# Side-chain substitutions in a minibinder against a Vibrio DUF5329 protein

The target is a DUF5329 domain-containing protein from Vibrio, and the sequence used may represent one domain of it.

Target sequence: MKAKWTLLLTLSILPTFALAGVEQDISTLIKRVEQSSCTFIRNGKSYTNQEAAEHMRNKWDYAKDDVDSVDVFIKEVASKSWLSGKPYWVDCQEERITSEEWLTSLMRTTDHIQ

The site combines helical residues (including H55, Y62, D65 and D66), strand residues (R42, K45 and Y47) and loops bearing N43, G44, S81 to S84, and Y88. The binder, an 85-residue minibinder, faces it mainly with helices 3 and 4.

Starting binder: MKDLNEIIEKVKNGENLEKVKAEFDKAKAEGKIPKVFVPILQELFDILLKLQDEAPNFKALVKFLVKKVKSLVEKYSKRHGIPLN

Co-folded model of the target and the binder:
């Protein structure tokens, strides 16, 4: 009934899988940005989905050593301006919410379908 | 890095912001700006172009934001071994 041997095996493997899984999850999240039908707003300027995805990829690459989870990526990279401190926004179908809220909901929507 | 540093200095020195933005866009398109710095400069121009006619002390805003941009560029250059010069 004790799973301590299993924990030892998962501990030796977990860091490697966690890092690869985090990078893949962030890449998938950025692809969902690119594939969305939304407008992305930074510092009062509107950007296309493709422009927003490219911007997020370049910011992520800049901060890659500091990003060890998808939550850190959302909160520190994809959600706010490092210059102004102001939040980014996403406008989908005439509803505007923060980038943090939108990306978090994509994360929490584990796929029920495809 | 020469084009990046030149663009930052032109912004600091109060050169025509639309002209300097066009120089940045051209240098970006020609691959002369390291991709990791592109978002920093894009946001610098977005903020300054929006606020140049609205900010009560635009010269102070420029000085503050250029200092932040230089700090961010220096941090990344150290991490990835990109020469600042």
């Amino acid at each position: 009934m004790k799973a301590k041997w299993t924990l030892l095996l998962t501990l030796s493997i977990l860091p490697t899988f966690a890092l690869a899984g985090v990078e893949q999850d962030i890449s998938t999240l950025i692809k969902r940005v690119e594939q969305s039908s939304c407008t992305f707003i930074r510092n009062g300027k509107s950007y296309t989905n493709q422009e927003a995805a490219e911007h997020m990829r370049n910011k992520w690459d800049y901060a890659k050593d500091d990003v060890d989870s998808v939550d850190v990526f959302i909160k520190e990279v994809a959600s706010k301006s490092w210059l102004s401190g102001k939040p980014y926004w996403v406008d989908c179908q005439e509803e505007r919410i923060t980038s943090e809220e939108w990306l978090t909901s994509l994360m929490r929507t584990t796929d029920h379908i495809q | 890095m020469k084009d990046l540093n030149e663009i930052i200095e032109k912004v600091k020195n109060g050169e025509n912001l639309e002209k300097v933005k066009a120089e940045f866009d051209k240098a970006k398109a020609e691959g002369k700006i390291p991709k990791v710095f592109v978002p920093i400069l894009q946001e610098l121009f977005d903020i300054l172009l929006k606020l140049q006619d609205e900010a009560p002390n635009f010269k102070a805003l420029v000085k503050f934001l250029v200092k932040k941009v230089k700090s961010l560029v220096e941090k990344y250059s150290k991490r990835h071994g990109i020469p600042l010069n």

All structures and changes in binding described here are computed by a structure prediction model, not measured. Each mutant is made from and compared with the template, the best design so far.

1. L44F/I47M alters two residues on binder helix 3: L44 grazes target L83, and I47 rests against target N43 and L83. Computed binding goes down sharply. F44 remains marginal, while M47 keeps the old partners and adds target S84. The contacts do not explain the loss, and the template is retained.

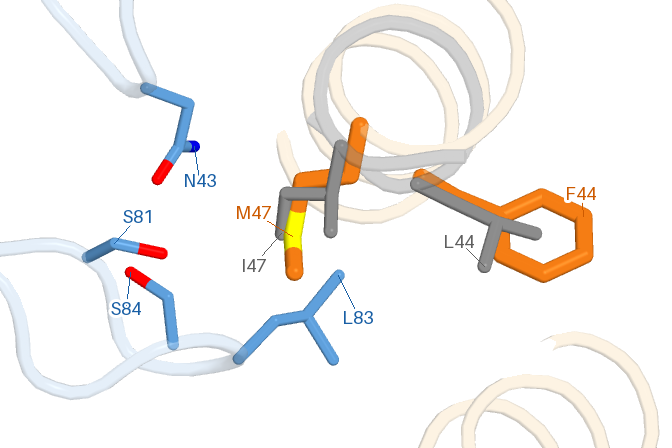
L44F/I47M near target N43, S81, L83 and S84, with old side chains gray, new ones orange and target residues blue. Here and below, any dashes link polar atoms that lie close in one sampled model; some don't hold up in repeat predictions, and the text doesn't count them.

2. K35L/E43N replaces K35, which brushes target N58, and E43, which forms a salt bridge with target R42 and hydrogen bonds with target N43, H55, S81 and Y88. The result is a large fall in computed binding, and the model cannot place the binder reliably. Asparagine, shorter than glutamate and uncharged, probably cannot sustain this network, although K35L may contribute.

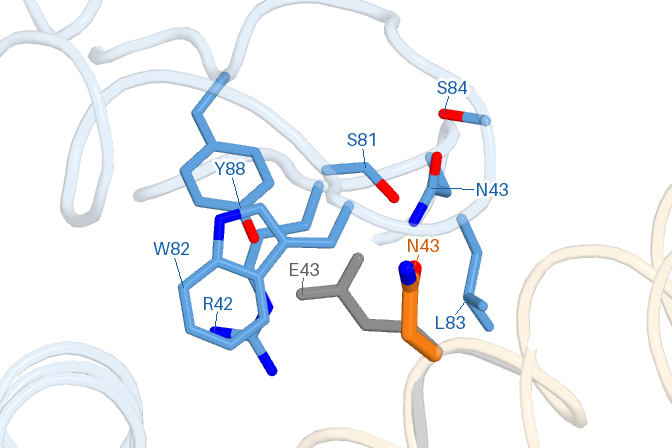
E43N, overlaid on the template's pose, near target R42, N43, S81 and Y88.

3. D46H/Y76Q involves both contact helices. On helix 3, D46 lies against target K45 and hydrogen-bonds to target Y47; on helix 4, Y76 leans on target Y62. Computed binding goes far down. The binder adopts another pose, in which neither new residue keeps a contact. Losing a polar anchor and an aromatic contact together may undo the original arrangement.

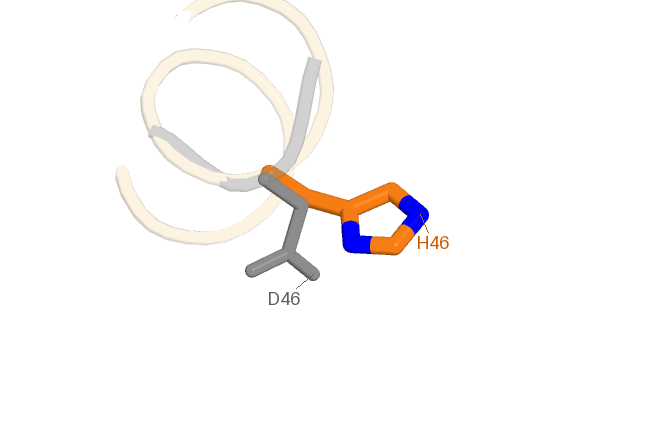
D46H, with the template superposed on the mutant's pose.

4. E43W/L72Y puts aromatic rings in place of the hydrogen-bonding E43 and of L72, which meets target Y62 through packing and a backbone hydrogen bond. Computed binding drops steeply, and no dependable complex emerges. Tryptophan lacks the oxygen acceptors of glutamate, and either enlarged side chain could crowd the interface.

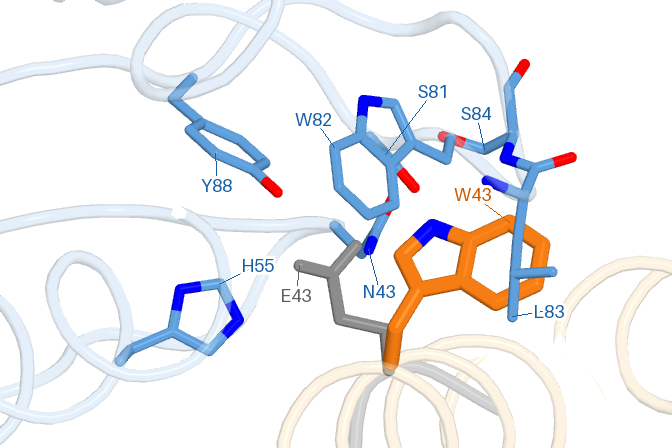
E43W, overlaid on the template's pose, near target N43, H55, S81 and Y88.

5. I47T/K50E changes I47, next to target N43 and L83, and K50, which lies against target G44. The pair sends computed binding far down and leaves the pose uncertain. Threonine offers less nonpolar surface to the target leucine, a plausible cost, but the effect of the accompanying charge reversal cannot be separated.

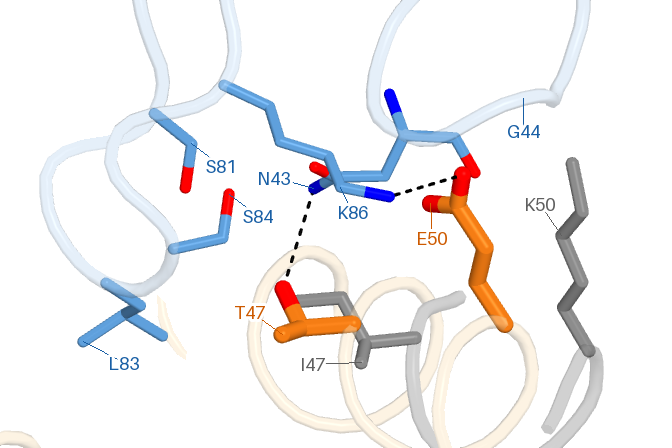
I47T/K50E near target N43, G44, L83 and K86.

6. K68M/R79N removes two positive charges from helix 4. K68 touches target L83 and hydrogen-bonds to the backbone of target W82 and L83, while R79 pairs with target D66. Computed binding goes down greatly, with no reliable placement. Methionine cannot donate lysine's hydrogen bonds and asparagine cannot form a salt bridge, so either loss could matter.

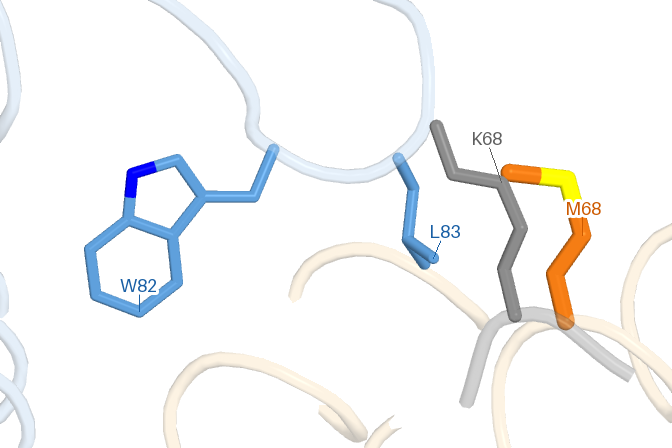
K68M beside target W82 and L83.

7. E43T/L72V introduces β-branched residues at E43, in the network around target H55 and Y88, and at L72, beside target Y62. A large decrease in computed binding follows, and the binder's position is unresolved. Both side chains may be too short for the old contacts, and β-branching also tends to destabilize helices.

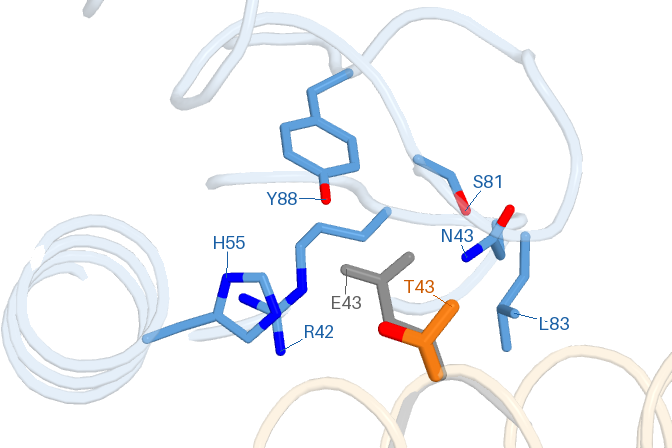
E43T, overlaid on the template's pose, near target R42, H55, S81 and Y88.

8. V36N/I47S makes two helix 3 positions polar. V36 sits against target D61 and Y62, and I47 against target N43 and L83. Computed binding falls a long way, and the model finds no convincing pose. A likely reason is that nonpolar contact is weakened at two separate parts of the site at once.

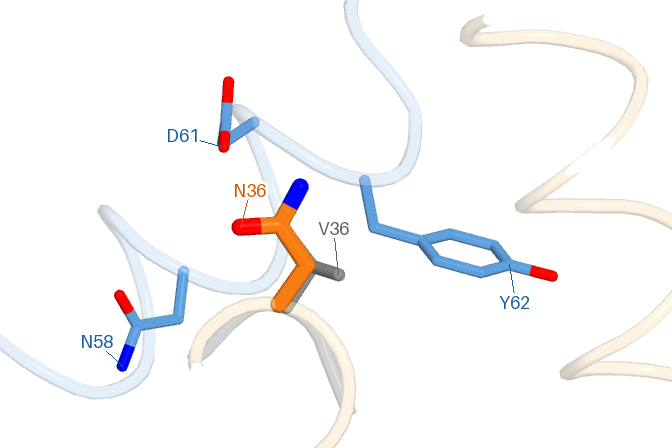
V36N, overlaid on the template's pose, near target N58, D61 and Y62.

9. E43F/V73I exchanges the glutamate paired with target R42 for phenylalanine and enlarges V73, which only skims target Y62. Computed binding goes down heavily. The binder settles differently, with I73 against target L83 and F43 lacking a consistent partner. As with the other replacements of E43, the missing carboxylate is a reasonable suspect.

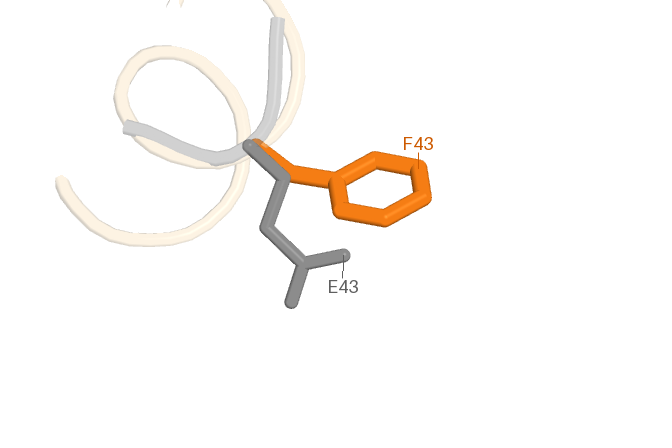
E43F, with the template superposed on the mutant's pose.

10. D46L/K68D replaces the aspartate bonded to target Y47 and the lysine bonded to the backbone of target W82 and L83. Computed binding is much lower, and no pose can be trusted. Leucine's side chain cannot hydrogen-bond, and an aspartate probably suits backbone carbonyl oxygens poorly compared with lysine's ammonium group.

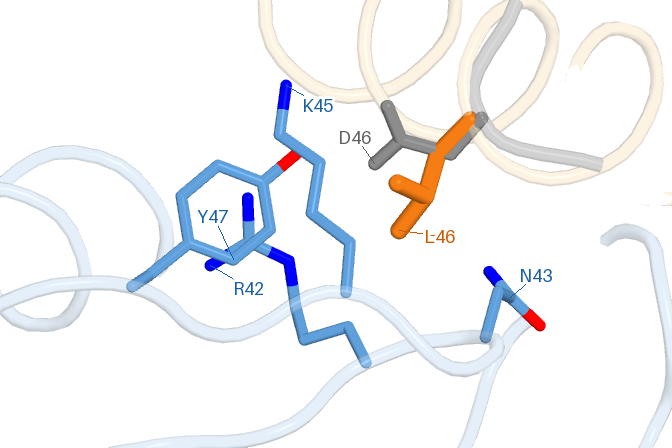
D46L, overlaid on the template's pose, near target R42, N43, K45 and Y47.

11. I40L/R79K changes I40, which rests on target Y62, and R79, the salt-bridge partner of target D66. Computed binding goes up by a large margin, and this mutant becomes the template. L40 lightly contacts target Y62, W82 and L83; K79 keeps the salt bridge and also lies against target D65. Binder I47 loses its packing with target L83. Adjusting shape while preserving hydrophobicity and charge may improve the fit, but neither substitution can be credited alone.

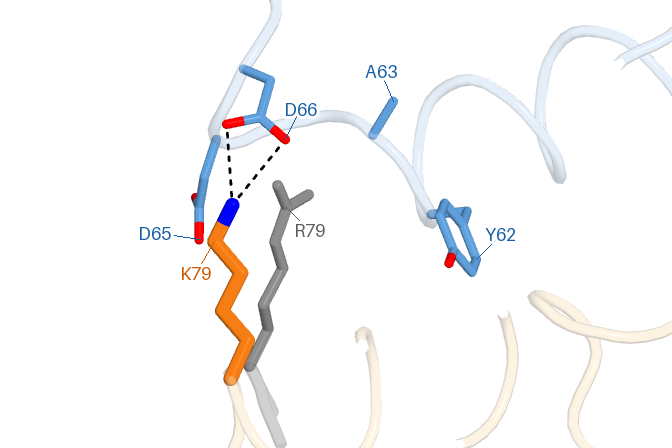
R79K near target Y62, A63, D65 and D66.

12. E43I/Y76S acts on the new template, where E43 retains its polar network and Y76 still meets target Y62. Computed binding goes steeply down, with no well-defined complex. Isoleucine cannot reproduce the hydrogen bonds and serine covers far less surface than tyrosine, so two attachment points are probably weakened together.

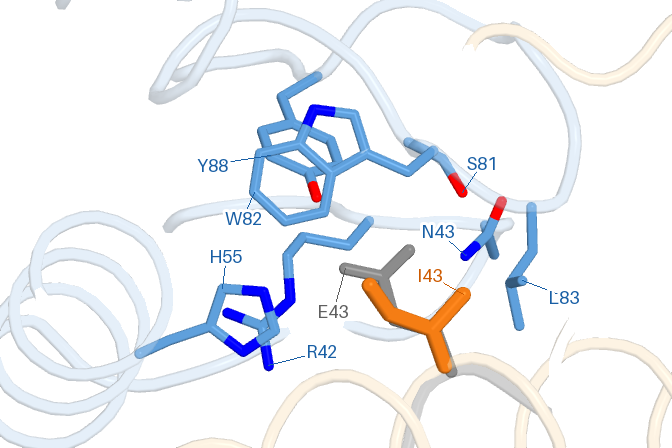
E43I, overlaid on the template's pose, near target R42, N43, H55 and Y88.

13. F37M/D46E alters F37, which adjoins target Y62, and D46, which now forms a salt bridge with target K45 as well as its hydrogen bond to target Y47. Computed binding drops greatly, and the placement becomes unreliable. Preserving chemical class is evidently no guarantee: glutamate's extra methylene may misplace the charge, or flexible methionine may be a poor substitute for a flat ring.

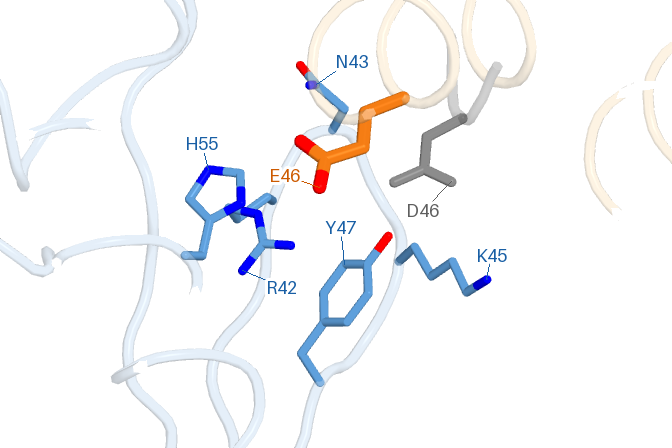
D46E, overlaid on the template's pose, near target R42, K45 and Y47.

14. L44M/V69Y changes two binder residues facing target L83, which L44 touches faintly and V69 more fully. There is a large drop in computed binding. The binder shifts to another pose, where neither new side chain holds a contact. Tyrosine may be too bulky for the space that valine fills beside the target loop.

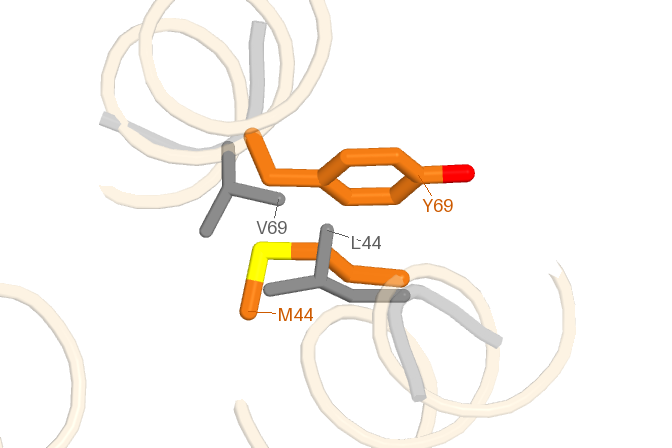
L44M/V69Y, with the template superposed on the mutant's pose.

15. F45L/K50Q replaces F45, which has no persistent target partner, and K50, now only grazing target N43 and G44. Computed binding goes up, and both substitutions enter the template. L45 and Q50 are no more engaged than their predecessors. Elsewhere, binder I47 gains packing with target L83 and S84, while E43 loses its salt bridge to target R42 and D46 its packing with target K45. A small adjustment of helix 3 is possible, but the contacts give no clear explanation.

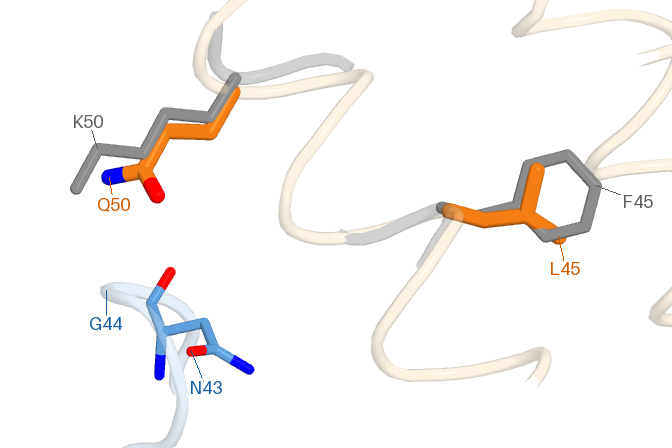
F45L/K50Q with target N43 and G44.

16. Q42V/Y76E changes Q42, at the fringe of target R42 and Y47, and Y76, against target Y62. Computed binding goes down by a wide margin, although both new residues keep the same partners. The contacts alone do not account for this. Glutamate, like the earlier glutamine and serine at binder position 76, lacks a ring, and its charge may also be unwelcome near target D65 and D66.

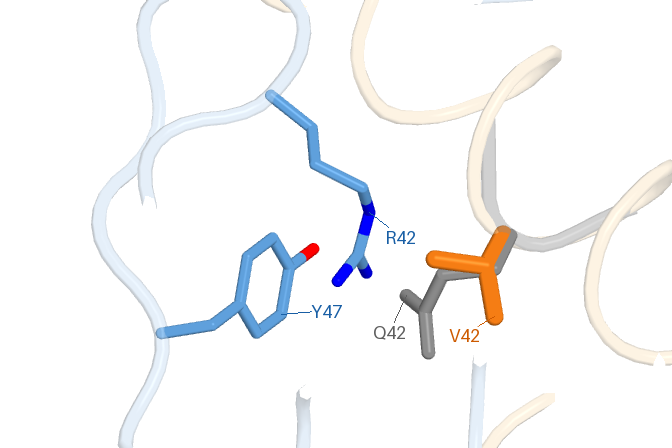
Q42V beside target R42 and Y47.

17. K28R/L44Y modifies two light contacts: K28 on binder helix 2 with target E54, and L44 with target L83. Computed binding goes down. Both new residues remain peripheral, and binder E43 loses its packing against target H55. The larger ring at position 44 may disturb its neighbor, although K28R could also play a part.

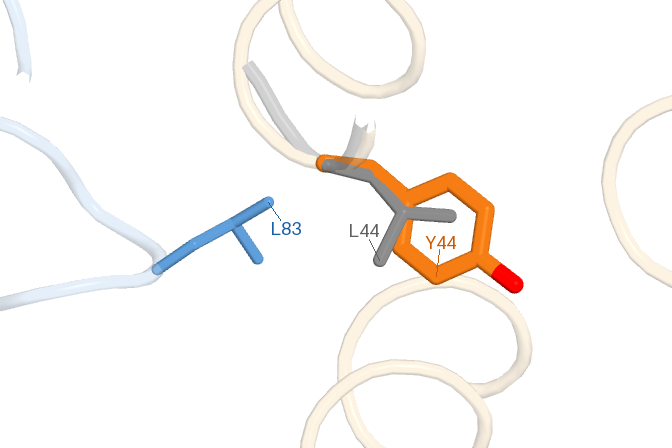
L44Y beside target L83.

18. Q42E/A60E introduces glutamates at Q42, which skims target R42 and Y47, and at A60 on helix 4, which has no regular target contact. Computed binding is essentially unchanged, so the template stays. E42 forms a salt bridge with target R42 and rests on target Y47, while E60 remains unengaged. Binder D46 regains packing with target K45, but V36 loses it with target Y62 and E43 with target H55. These gains and losses may cancel.

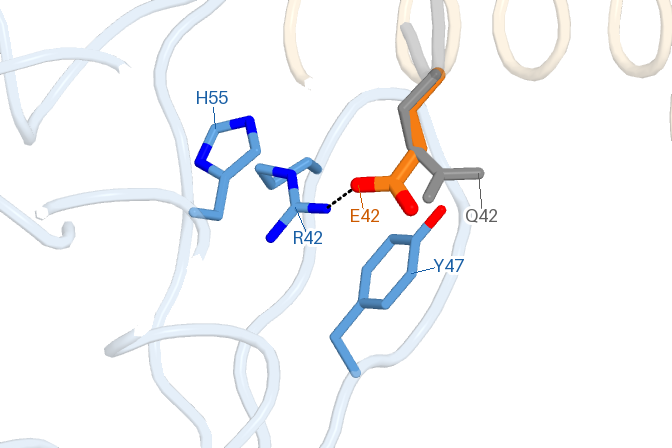
Q42E near target R42, Y47 and H55.

The best design is mutant 15, which carries I40L/F45L/K50Q/R79K. Its computed binding is far above that of the starting binder, and its interface is predicted with confidence.

Final binder: MKDLNEIIEKVKNGENLEKVKAEFDKAKAEGKIPKVFVPLLQELLDILLQLQDEAPNFKALVKFLVKKVKSLVEKYSKKHGIPLN

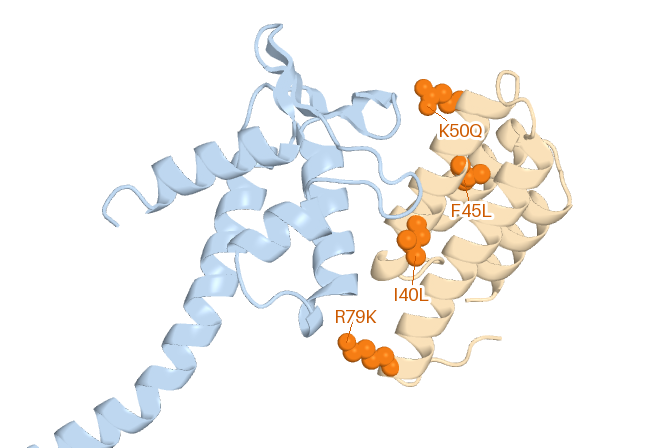
The final complex, with the target pale blue, the binder pale orange and side chains that differ from the start shown as orange spheres.

The predictions favor a binder with precisely placed polar groups. On helix 3, E43 hydrogen-bonds to target N43, H55, S81 and Y88, and D46 engages target K45 and Y47. On helix 4, K68 bonds to the backbone of target W82 and L83, while a positive residue at 79 faces the target's acidic pair, D65 and D66; in the final model, K79 pairs with D65.

Nonpolar contact centers on two target residues. Binder V36, F37, L72 and Y76 gather around target Y62, with rings apparently preferred at 37 and 76, and the aliphatic I47, L65 and V69 cover target L83. The predictions also favor binder L40 together with K79, and L45 together with Q50.

They argue against replacing binder E43, D46 or K68, making the nonpolar contacts small or polar, and adding bulk at 44, 69 or 72. Because every substitution is tested as part of a pair, these preferences for individual positions remain inferences.